# Reading a nanobody interface on a VapC-family toxin

The target is a type II toxin-antitoxin system VapC family toxin from Cyanophyceae; toxins of this family typically cut RNA. The binder is a nanobody, a single antibody domain that reaches its target mainly through three loops, CDR1, CDR2 and CDR3.

Target sequence: MNVYVVDTHALAWFIGEDSRLSLQAEKILKGGELGTTQVLVPTLVLAEITHLVQKKRINVGIETVIERIDQSNGFTIIAFDFPILKAMLELPDCWDIHDRIIAATSLYYQAVLITRDNILRSYKNLNTIWD

Starting binder sequence: DVQLVESGGGLVQPGGSLRLSCAASGRTFRRLAMGWFRQAPGKEREFVVAIDITGKTKDAVSLEGRFTISRDNAKNTVYLQINSLRPEDTAVYYCASTRYTKPKNYSKESIYDYWGQGTLVTVSS

The predicted pose of the binder on its target:
């Protein structure tokens, strides 16, 4: 049974029903709502969604997103704690800090990262999925 | 597959304390929710306490908070601390794991995919 980590854009596109979300990512994230797949949501991802709302890139408030995730048995919110920071320190320090934290979360839980980001998808030590 | 091995059972006096351990094999421990169950002689196996992957716990209300679960992801180990032991706590204690990261109903045995062999706790009367 795979466990997934979702990045910020994938979650935002899922909540917003945006066509940029791939069919495979949509299937996995719908399974998270139904409880048939297990998807970890980093707190950093939720923080980035508040930023997207402030810039009017998403019309859904963060409280609604958090409530929807909390009520879904396939979604689990994961804090950025010291064990994940230790995993982050092993990733390239030239990466964007947000990507390092999200990828580190995936590495710590030995999960599959849902991301369209080509840098992350090309990194040999990450299991990623998009299509 | 996950293999679970309990240890720490034995004979204890009423009012005493005991710490059980459950060592998990495999690389997936960090993404498993874990539970403890017990079965007294002649009785059905019953839920004691569980912990999810974030460390949130749920215990059986009838046990009055005397049972505390904890996890150590670095050691792939789950612990059960039993305090204020009573003769009715005499049972075989089982560690179990579930693929769900945040289970809806921790007390339902059917959600647990893997079980240990159990460790006996005997509280003298």
């Amino acid at each position: 049974m795979n466990v997934y980590v979702v990045d910020t854009h994938a979650l935002a596109w899922f909540i917003g029903e945006d066509s940029r979300l791939s069919l495979q990512a949509e299937k996995i994230l719908k399974g998270g709502e139904l409880g048939t797949t297990q998807v970890l949501v980093p707190t950093l991802v939720l923080a980035e969604i508040t930023h997207l709302v402030q810039k009017k890139r998403i019309n859904v408030g963060i409280e609604t997103v958090i409530e929807r995730i909390d009520q879904s048995n396939g979604f689990t919110i994961i804090a950025f704690d010291f064990p994940i920071l230790k995993a982050m320190l092993e990733l390239p320090d030239c990466w964007d800090i947000h990507d390092r934290i999200i990828a580190a979360t995936s590495l710590y839980y030995q999960a599959v990262l849902i991301t369209r980001d080509n840098i992350l998808r090309s990194y040999k030590n990450l299991n990623t999925i998009w299509d | 597959d996950v293999q679970l091995v309990e240890s720490g059972g034995g004979l204890v006096q009423p009012g005493g304390s005991l710490r059980l351990s459950c060592a998990a094999s495999g690389r997936t421990f960090r993404r498993l929710a874990m539970g403890w169950f017990r079965q007294a002689p002649g009785k059905e196996r019953e839920f004691v306490v569980a912990i999810d992957i974030t460390g949130k716990t749920k215990d059986a209300v009838s046990l009055e908070g005397r049972f505390t679960i904890s996890r150590d992801n670095a050691k792939n180990t789950v612990y059960l601390q039993i305090n204020s032991l009573r003769p009715e706590d005499t049972a075989v204690y089982y560690c179990a794991s579930t693929r769900y990261t945040k289970p809806k109903n921790y007390s339902k045995e059917s959600i647990y995919d893997y079980w240990g062999q159990g460790t006996l706790v005997t509280v003298s009367s």

Residues are numbered sequentially along each chain, not by an antibody scheme.

The surface covered by the binder has three characters. One part is greasy: target Val3, Leu40 and Ile78 lie on strands, with Tyr109 on a helix close by. Another is polar, centered on target Gln38 and Thr76. The third is the stretch from target Ile69 to Phe75, where much of what is on offer is exposed backbone. In the starting model, binder Ile53 in CDR2 covers the greasy part, binder Thr101 in CDR3 meets Gln38 and Thr76, and binder Lys102 reaches the backbone of the third part. Binder Arg30 and Arg31 in CDR1 hold the edge near target Tyr108 to Gln110, and binder Asn73, in the framework, hydrogen-bonds to target Tyr108.

Every structure and ranking here is computed from predicted models, and nothing has been measured. Each step tests one or more substitutions in the parent sequence, meaning the best-ranked design so far.

## CDR1 at the target's first strand and Tyr109–Gln110

Problem 1. Binder residue 31 sits in CDR1. Step 1 makes one substitution, Arg31Lys, which keeps the positive charge. How does the variant rank?

Solution. It ranks far lower, and the parent sequence is unchanged. Arg31 hydrogen-bonds through its side chain to the backbone of target Met1 and Gln110 and rests against target Val3. With lysine, the model finds no placement it trusts, so no new contacts can be read. A plausible reason is that lysine has a single hydrogen-bonding group at its tip where arginine has several; charge alone does not seem to be enough.

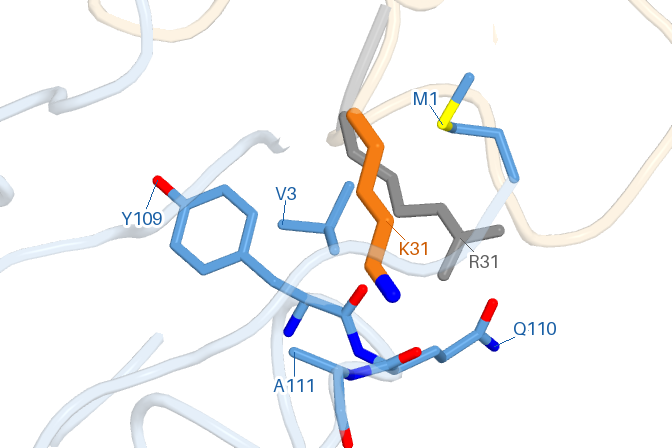
Close-up of Arg31Lys, laid onto the earlier design's pose, with the old side chain gray, the new one orange and target residues including Met1, Val3, Tyr109 and Gln110 blue. Each close-up shows one of several predicted models, with close polar atoms joined by dashes; the text goes by what most predictions agree on, which may be fewer bonds.

Problem 2. Step 2 combines Arg31Gln in CDR1, Thr54Ser in CDR2, and Tyr100Arg and Pro103Ile in CDR3. Does the set move the design up or down?

Solution. The set ranks higher, and all four substitutions enter the parent sequence. Gln31 keeps the contact with target Val3 and hydrogen-bonds to the backbone of target Tyr109 and Gln110. Ser54 lies as lightly against target Thr76, Ile77 and Ile78 as threonine did. Arg100 only grazes target Gln38, and residue 103 has no lasting target contact before or after. Elsewhere, binder Lys102 and Lys104 gain hydrogen bonds to the backbone of target Ile69, Gln71 and Ser72, while Ile53 loses its contact with target Thr76. The added bonds may help, but the gain belongs to the set, since no single change is isolated.

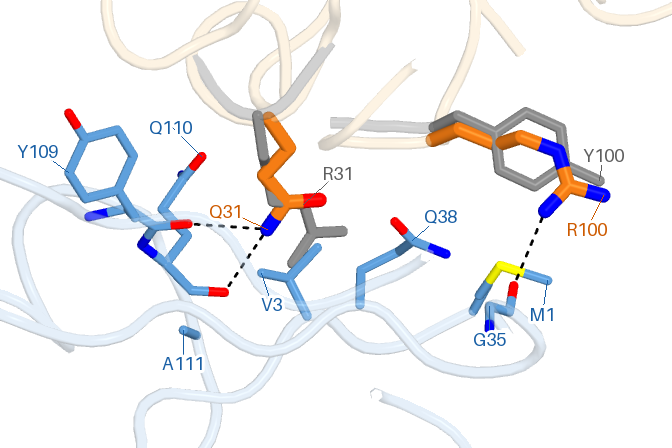
Close-up of Arg31Gln and Tyr100Arg, with target residues including Val3, Gly35, Gln38, Tyr109 and Gln110.

## CDR3 over target residues 69 to 76

Problem 3. Binder residue 102 is in CDR3. Step 3 makes the substitution Lys102Leu, exchanging a long charged side chain for a greasy one. Where does it rank?

Solution. Lower than the parent sequence, which stays in place. Lys102 hydrogen-bonds to the backbone of target Ile69, Asp70, Ser72 and Phe75, and also to the Ser72 side chain. Leu102 keeps none of these bonds and merely leans on target Asn73. Binder Ile53 also loses contact with target Ile78 and Tyr109, and binder Thr101 with target Leu40. The likely reason is simple: leucine's side chain cannot hydrogen-bond, and this part of the target offers mostly polar backbone.

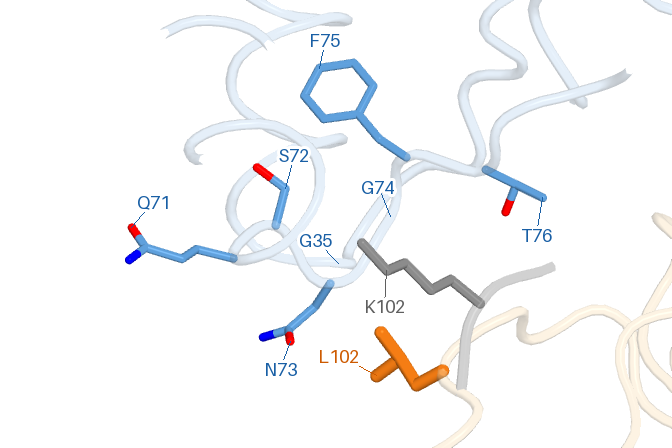
Close-up of Lys102Leu, with target residues including Gln71, Ser72, Asn73 and Phe75.

Problem 4. Step 4 joins Thr28His in CDR1 to Arg100Ser, Thr101Ser and Lys102Val in CDR3. How does this group compare with the parent sequence?

Solution. The group ranks lower and is not carried forward. Val102, like leucine before it, loses every hydrogen bond made by Lys102 and touches only target Asn73. Ser101 still lies on target Gln38 and gains a side-chain hydrogen bond to the backbone of target Asn73, but the bonds from Thr101 to target Gln38 and Thr76 disappear. Ser100 loses a light touch on Gln38, while His28 grazes target Gln110 just as threonine did. Losing the lysine probably contributes, given step 3, though the other changes cannot be cleared.

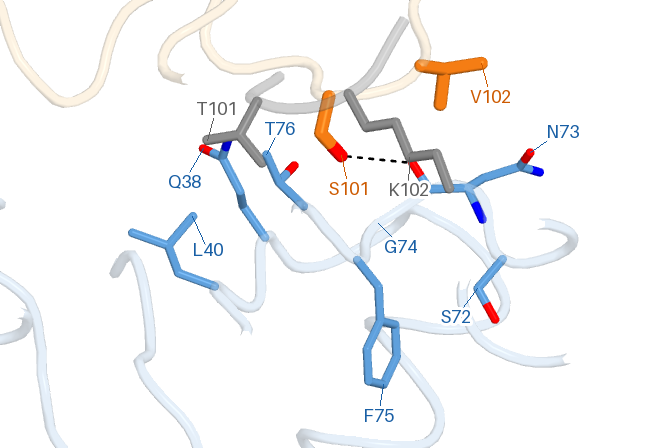
Close-up of Thr101Ser and Lys102Val, with target residues including Gln38, Leu40, Ser72, Asn73 and Thr76.

## CDR3 from its base to its middle, near target Gln38

Problem 5. Binder residue 98 lies at the start of CDR3. Step 5 makes the substitution Thr98Ser, which removes one methyl group. What happens to the ranking?

Solution. The variant ranks higher, so Ser98 joins the parent sequence. Neither threonine nor serine has a lasting contact with the target here. The one recorded gain is nearby, where binder Thr101 now also rests against target Val3. The smaller side chain may let the loop settle slightly differently, but the contacts do little to explain the result.

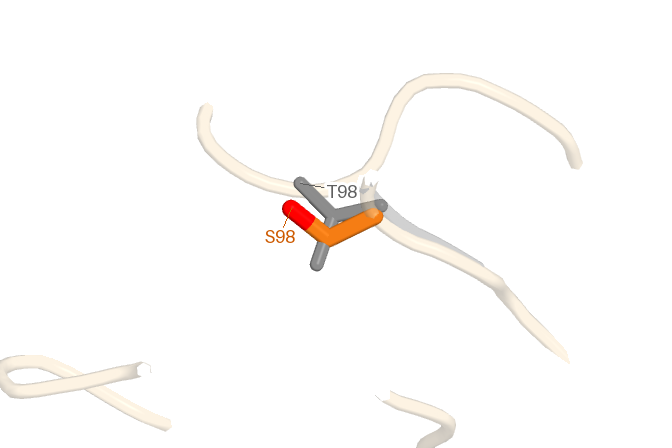
Close-up of Thr98Ser, with no target residue close enough to be drawn.

Problem 6. Step 6 makes a single substitution in mid-CDR3, Thr101Asn, trading one polar side chain for a larger one. Does it rank above or below its parent?

Solution. Below, so threonine stays. Thr101 touches target Val3, Gln38 and Leu40, and its side chain hydrogen-bonds to target Gln38 and Thr76. Asn101 keeps the bond from its own backbone to Gln38 and the contact with that residue, but loses the rest. The inference is that asparagine, being more polar, suits the neighboring Val3 and Leu40 less well than threonine with its methyl group.

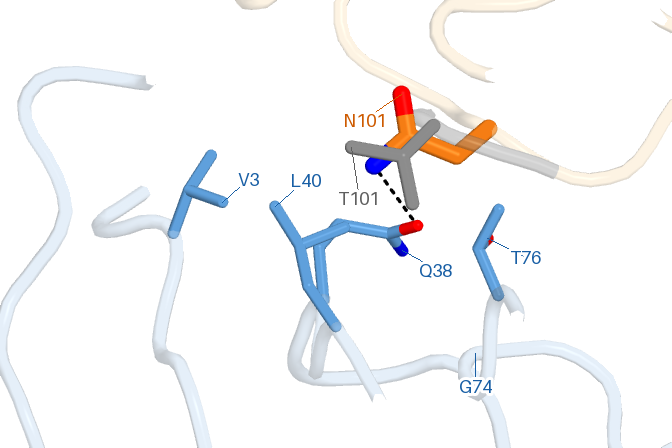
Close-up of Thr101Asn, with target residues including Val3, Gln38, Leu40 and Thr76.

Problem 7. Step 7 turns to the far end of CDR3 with Ile111Asp, a greasy residue replaced by a negatively charged one. What is the effect on rank?

Solution. There is essentially none: the variant ranks level with the parent sequence, which is kept. Residue 111 has no lasting target contact in either form, so a neutral result is unsurprising. Binder Arg100 does press more firmly on target Gln38, but with no visible benefit to the ranking.

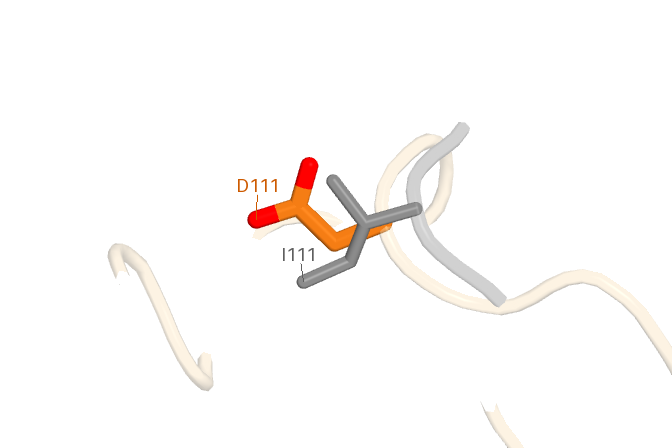
Close-up of Ile111Asp, with no target residue close enough to be drawn.

Problem 8. Step 8 substitutes Arg100Gly in CDR3, removing the whole side chain. How does the design fare?

Solution. It drops to a lower rank, and Arg100 remains. The direct change looks small, because both residues only graze target Gln38. Binder Ile53, however, loses its contact with target Tyr109. Glycine makes a loop more flexible, which might loosen the arrangement, but the contacts account for the drop only in part.

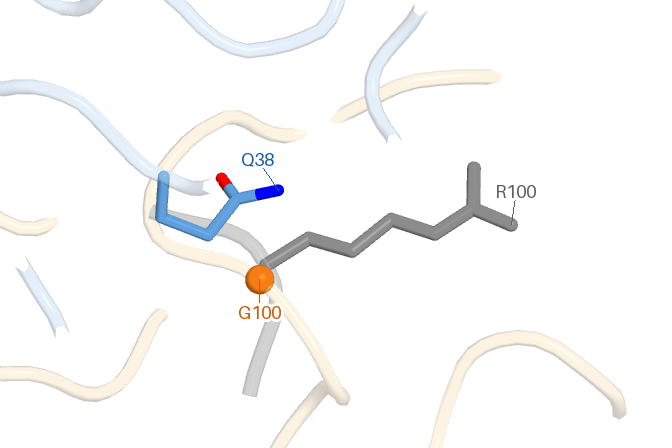
Close-up of Arg100Gly, with target Gln38.

## CDR2 on the greasy patch, with CDR3 alongside

Problem 9. Step 9 changes two CDR2 residues, Ile53Phe and Ser54Trp, and two in CDR3, Arg99His and Lys104Thr. Where does the combination land?

Solution. Far lower than the parent sequence, which does not change. In the parent, Ile53 fills against target Leu40, Ile78 and Tyr109, Ser54 lightly meets the strand at Thr76 to Ile78, Arg99 grazes target Met1 and Gln38, and Lys104 hydrogen-bonds to the backbone of target Gln71. The variant has no trustworthy modelled placement. Two bulky aromatic rings may be too large for a closely covered strand, but four changes arrive together and none can be singled out.

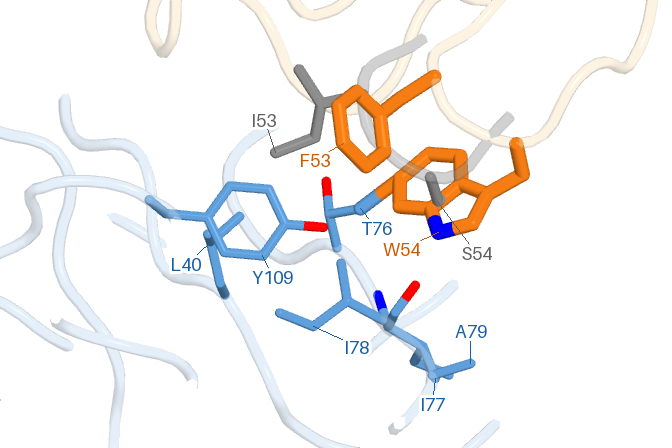
Close-up of Ile53Phe and Ser54Trp, with target residues including Leu40, Thr76, Ile78 and Tyr109.

Problem 10. Step 10 trims side chains instead: Ile53Ala in CDR2, with Arg100Gly, Thr101Ala and Lys104Ser in CDR3. What does the ranking show?

Solution. This variant also ranks far lower, leaving the parent sequence as it was. The parent's contacts at stake are those of Ile53 with the greasy patch, of Thr101 with target Val3, Gln38, Leu40 and Thr76, of Lys104 with the Gln71 backbone, and the light touch of Arg100 on Gln38. No confident arrangement replaces them. Lost size and lost polar groups are both reasonable suspects. Arg100Gly alone costs something in step 8, but the remaining loss cannot be divided up.

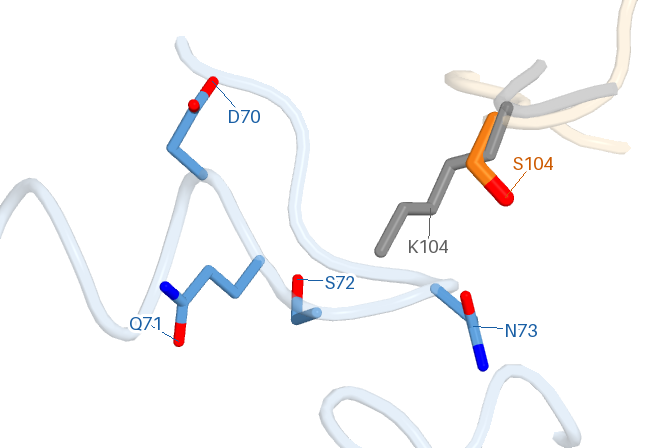
Close-up of Lys104Ser, laid onto the earlier design's pose, with target residues Asp70, Gln71, Ser72 and Asn73.

## CDR3 as a whole

Problem 11. Step 11 makes four substitutions in CDR3: Thr101Asn, Lys108Ser, Ile111Asp and Asp113Ala. Does the group rank higher or lower?

Solution. Higher, and all four become part of the parent sequence. Asn101 again keeps its backbone hydrogen bond to target Gln38 and loses threonine's wider contacts. Residues 108, 111 and 113 have no lasting target contact before or after. Meanwhile Arg100 gains a side-chain hydrogen bond to the backbone of target Gly35 and presses on Gln38, and Ile53 regains target Thr76; Lys102 and Lys104 each lose one backbone bond. Alone, Thr101Asn ranks lower and Ile111Asp level, so the gain must come from Lys108Ser, Asp113Ala or the combination. The contacts do not say which.

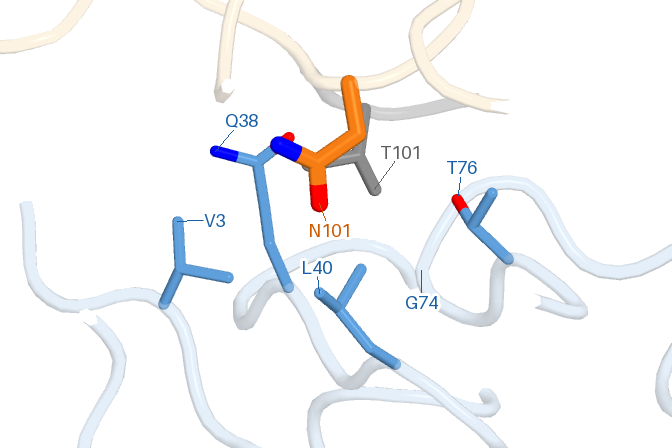
Close-up of Thr101Asn, with target residues including Val3, Gln38, Leu40 and Thr76.

Problem 12. Step 12 substitutes Arg99Pro, putting a rigid, uncharged residue near the start of CDR3. Is the rank affected?

Solution. Hardly: it ranks about level, and arginine is retained. Both residues only brush target Gln38. It seems that neither the charge nor the length of Arg99 matters much in this parent.

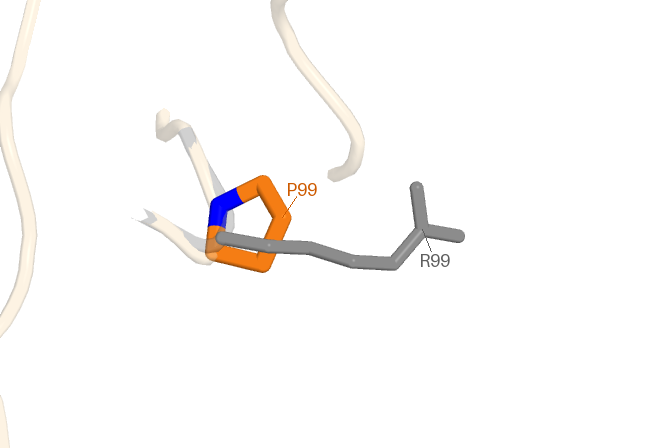
Close-up of Arg99Pro, with no target residue close enough to be drawn.

## The three loops across the strands

Problem 13. Step 13 combines Ile53Tyr in CDR2 with Arg99Ser, Arg100Leu and Asn101Tyr in CDR3. How does it compare?

Solution. It ranks far lower and is set aside. The parent has Ile53 on target Leu40, Thr76, Ile78 and Tyr109, Arg100 bonded to the Gly35 backbone, and Asn101 bonded through its own backbone to Gln38. None of this survives in a confident model. Added aromatic bulk at two neighboring sites is a possible cause. Arg99 is the least likely culprit, since proline is tolerated there.

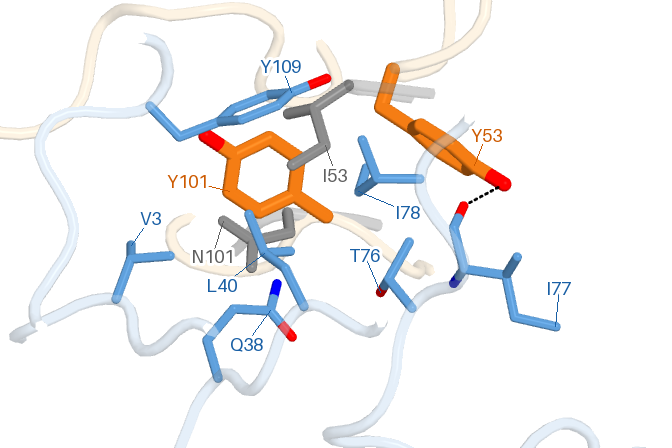
Close-up of Asn101Tyr and Ile53Tyr, with target residues including Val3, Gln38, Leu40, Ile78 and Tyr109.

Problem 14. Step 14 returns to CDR1 with Gln31Val, a polar side chain replaced by a greasy one. What is the outcome?

Solution. The variant ranks far lower, and Gln31 stays. Val31 still touches target Val3 and adds a contact with target Tyr109, but both side-chain hydrogen bonds to the backbone of Tyr109 and Gln110 are gone. Valine's side chain cannot hydrogen-bond, and the extra greasy contact evidently does not compensate in the prediction.

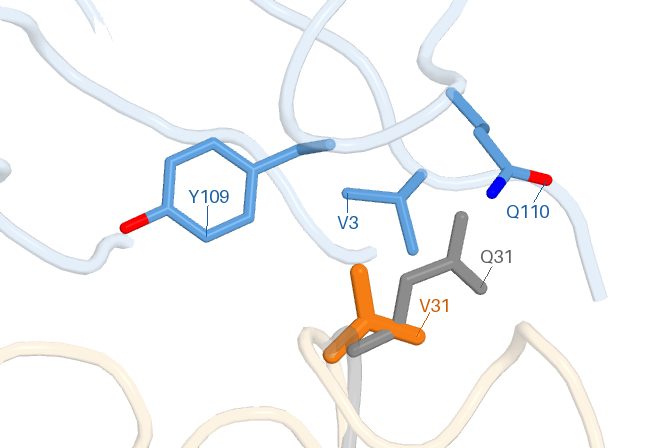
Close-up of Gln31Val, with target residues Val3, Tyr109 and Gln110.

Problem 15. Step 15 changes Gln31Asn in CDR1 and Arg99Asp, Arg100Gln and Asn101Leu in CDR3. Where does this set rank?

Solution. Far below the parent sequence, which is kept. No reliable pose emerges, so the fate of the bonds from Gln31, Arg100 and Asn101 is unknown. The set removes two positive charges and adds a negative one, and asparagine is shorter than glutamine. Any of these may matter, and the step cannot separate them.

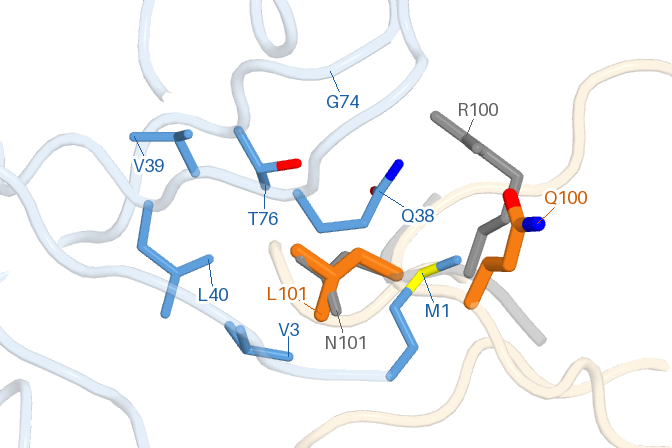
Close-up of Asn101Leu and Arg100Gln, with target residues including Val3, Gln38, Leu40 and Thr76.

Problem 16. Step 16 pairs Ile53Tyr and Ser54Ile in CDR2 with Arg99Lys and Arg100Ser in CDR3. Does the design hold its rank?

Solution. No, it ranks far lower, and the parent sequence stands. The model again lacks a confident placement. The parent's Ile53 contacts and the Arg100 bond to the Gly35 backbone are both put at risk. Tyrosine is larger and more polar than isoleucine, which may suit the greasy patch poorly, but its companions share the blame.

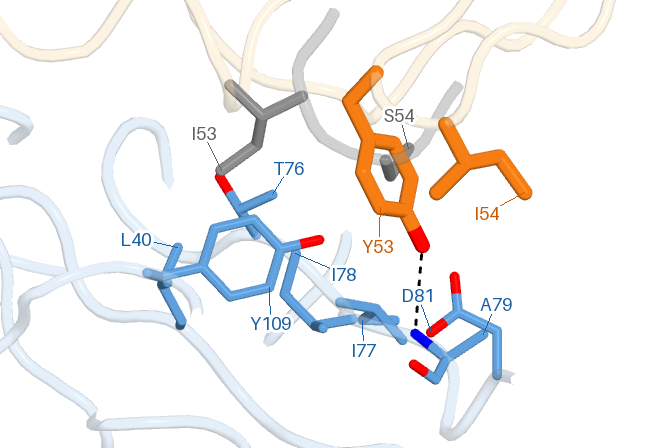
Close-up of Ile53Tyr and Ser54Ile, with target residues including Leu40, Thr76, Ile78 and Tyr109.

Problem 17. Step 17 makes one substitution in CDR3, Asn101Leu, placing a greasy side chain near target Gln38. How does it rank?

Solution. It ranks far lower, so Asn101 remains. Yet Leu101 keeps the backbone hydrogen bond to target Gln38 and touches Val3 and Leu40 as well. Binder Lys102 gains target Thr76, while Ile53 loses Leu40. Leucine may be displacing Ile53 from part of the greasy patch, but the listed contacts do not explain so large a fall.

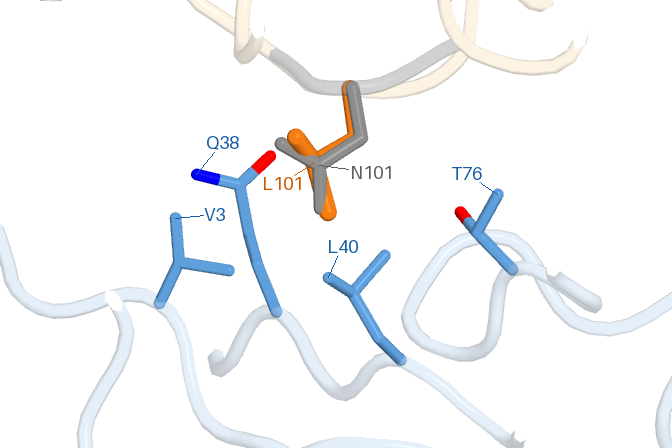
Close-up of Asn101Leu, with target residues Val3, Gln38, Leu40 and Thr76.

## The resulting design

The best-ranked design is the parent sequence formed at step 11. It ranks far higher than the starting sequence, with a confidently predicted interface.

Final binder sequence: DVQLVESGGGLVQPGGSLRLSCAASGRTFRQLAMGWFRQAPGKEREFVVAIDISGKTKDAVSLEGRFTISRDNAKNTVYLQINSLRPEDTAVYYCASSRRNKIKNYSSESDYAYWGQGTLVTVSS

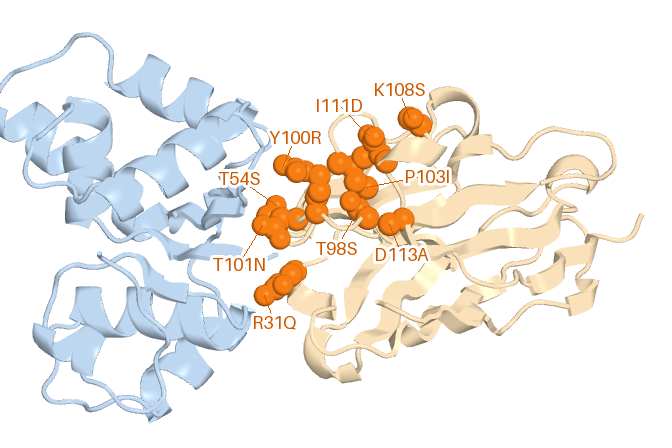
The whole final complex, with the target pale blue, the binder pale orange and the side chains that differ from the start shown as orange spheres.

## What this target wants from a binder

The predictions favor a polar side chain at binder position 31 that can hydrogen-bond to the backbone around target Tyr109 and Gln110. Glutamine serves in the best design and arginine in the starting one, while lysine and valine each cost a great deal alone.

At position 102 they favor lysine, which reaches the exposed backbone of target Asp70, Ser72 and Phe75. Leucine is worse alone, and valine is worse within a group. Arginine at position 100 is also favored over glycine, and in the final model it bonds to the Gly35 backbone.

Position 101 depends on its surroundings. Threonine outranks asparagine in one parent, yet asparagine belongs to the better set later. Leucine there is strongly disfavored, even though it adds contacts, so counting contacts is not a safe guide.

Isoleucine at position 53 covers target Leu40, Thr76, Ile78 and Tyr109. Every set that replaces it, with a larger or a smaller residue, ranks far lower, but it is never changed alone, so its own importance remains likely rather than shown. Binder Arg30 and Asn73 keep their contacts with the target's Tyr108 region and are never tested.

Positions away from the target still deserve attention. Serine at 98 helps without touching the target, whereas aspartate at 111 and proline at 99 change little alone. What the predictions advise against is greasy side chains at 31, 101 or 102, and wholesale changes across CDR2 and CDR3 at once.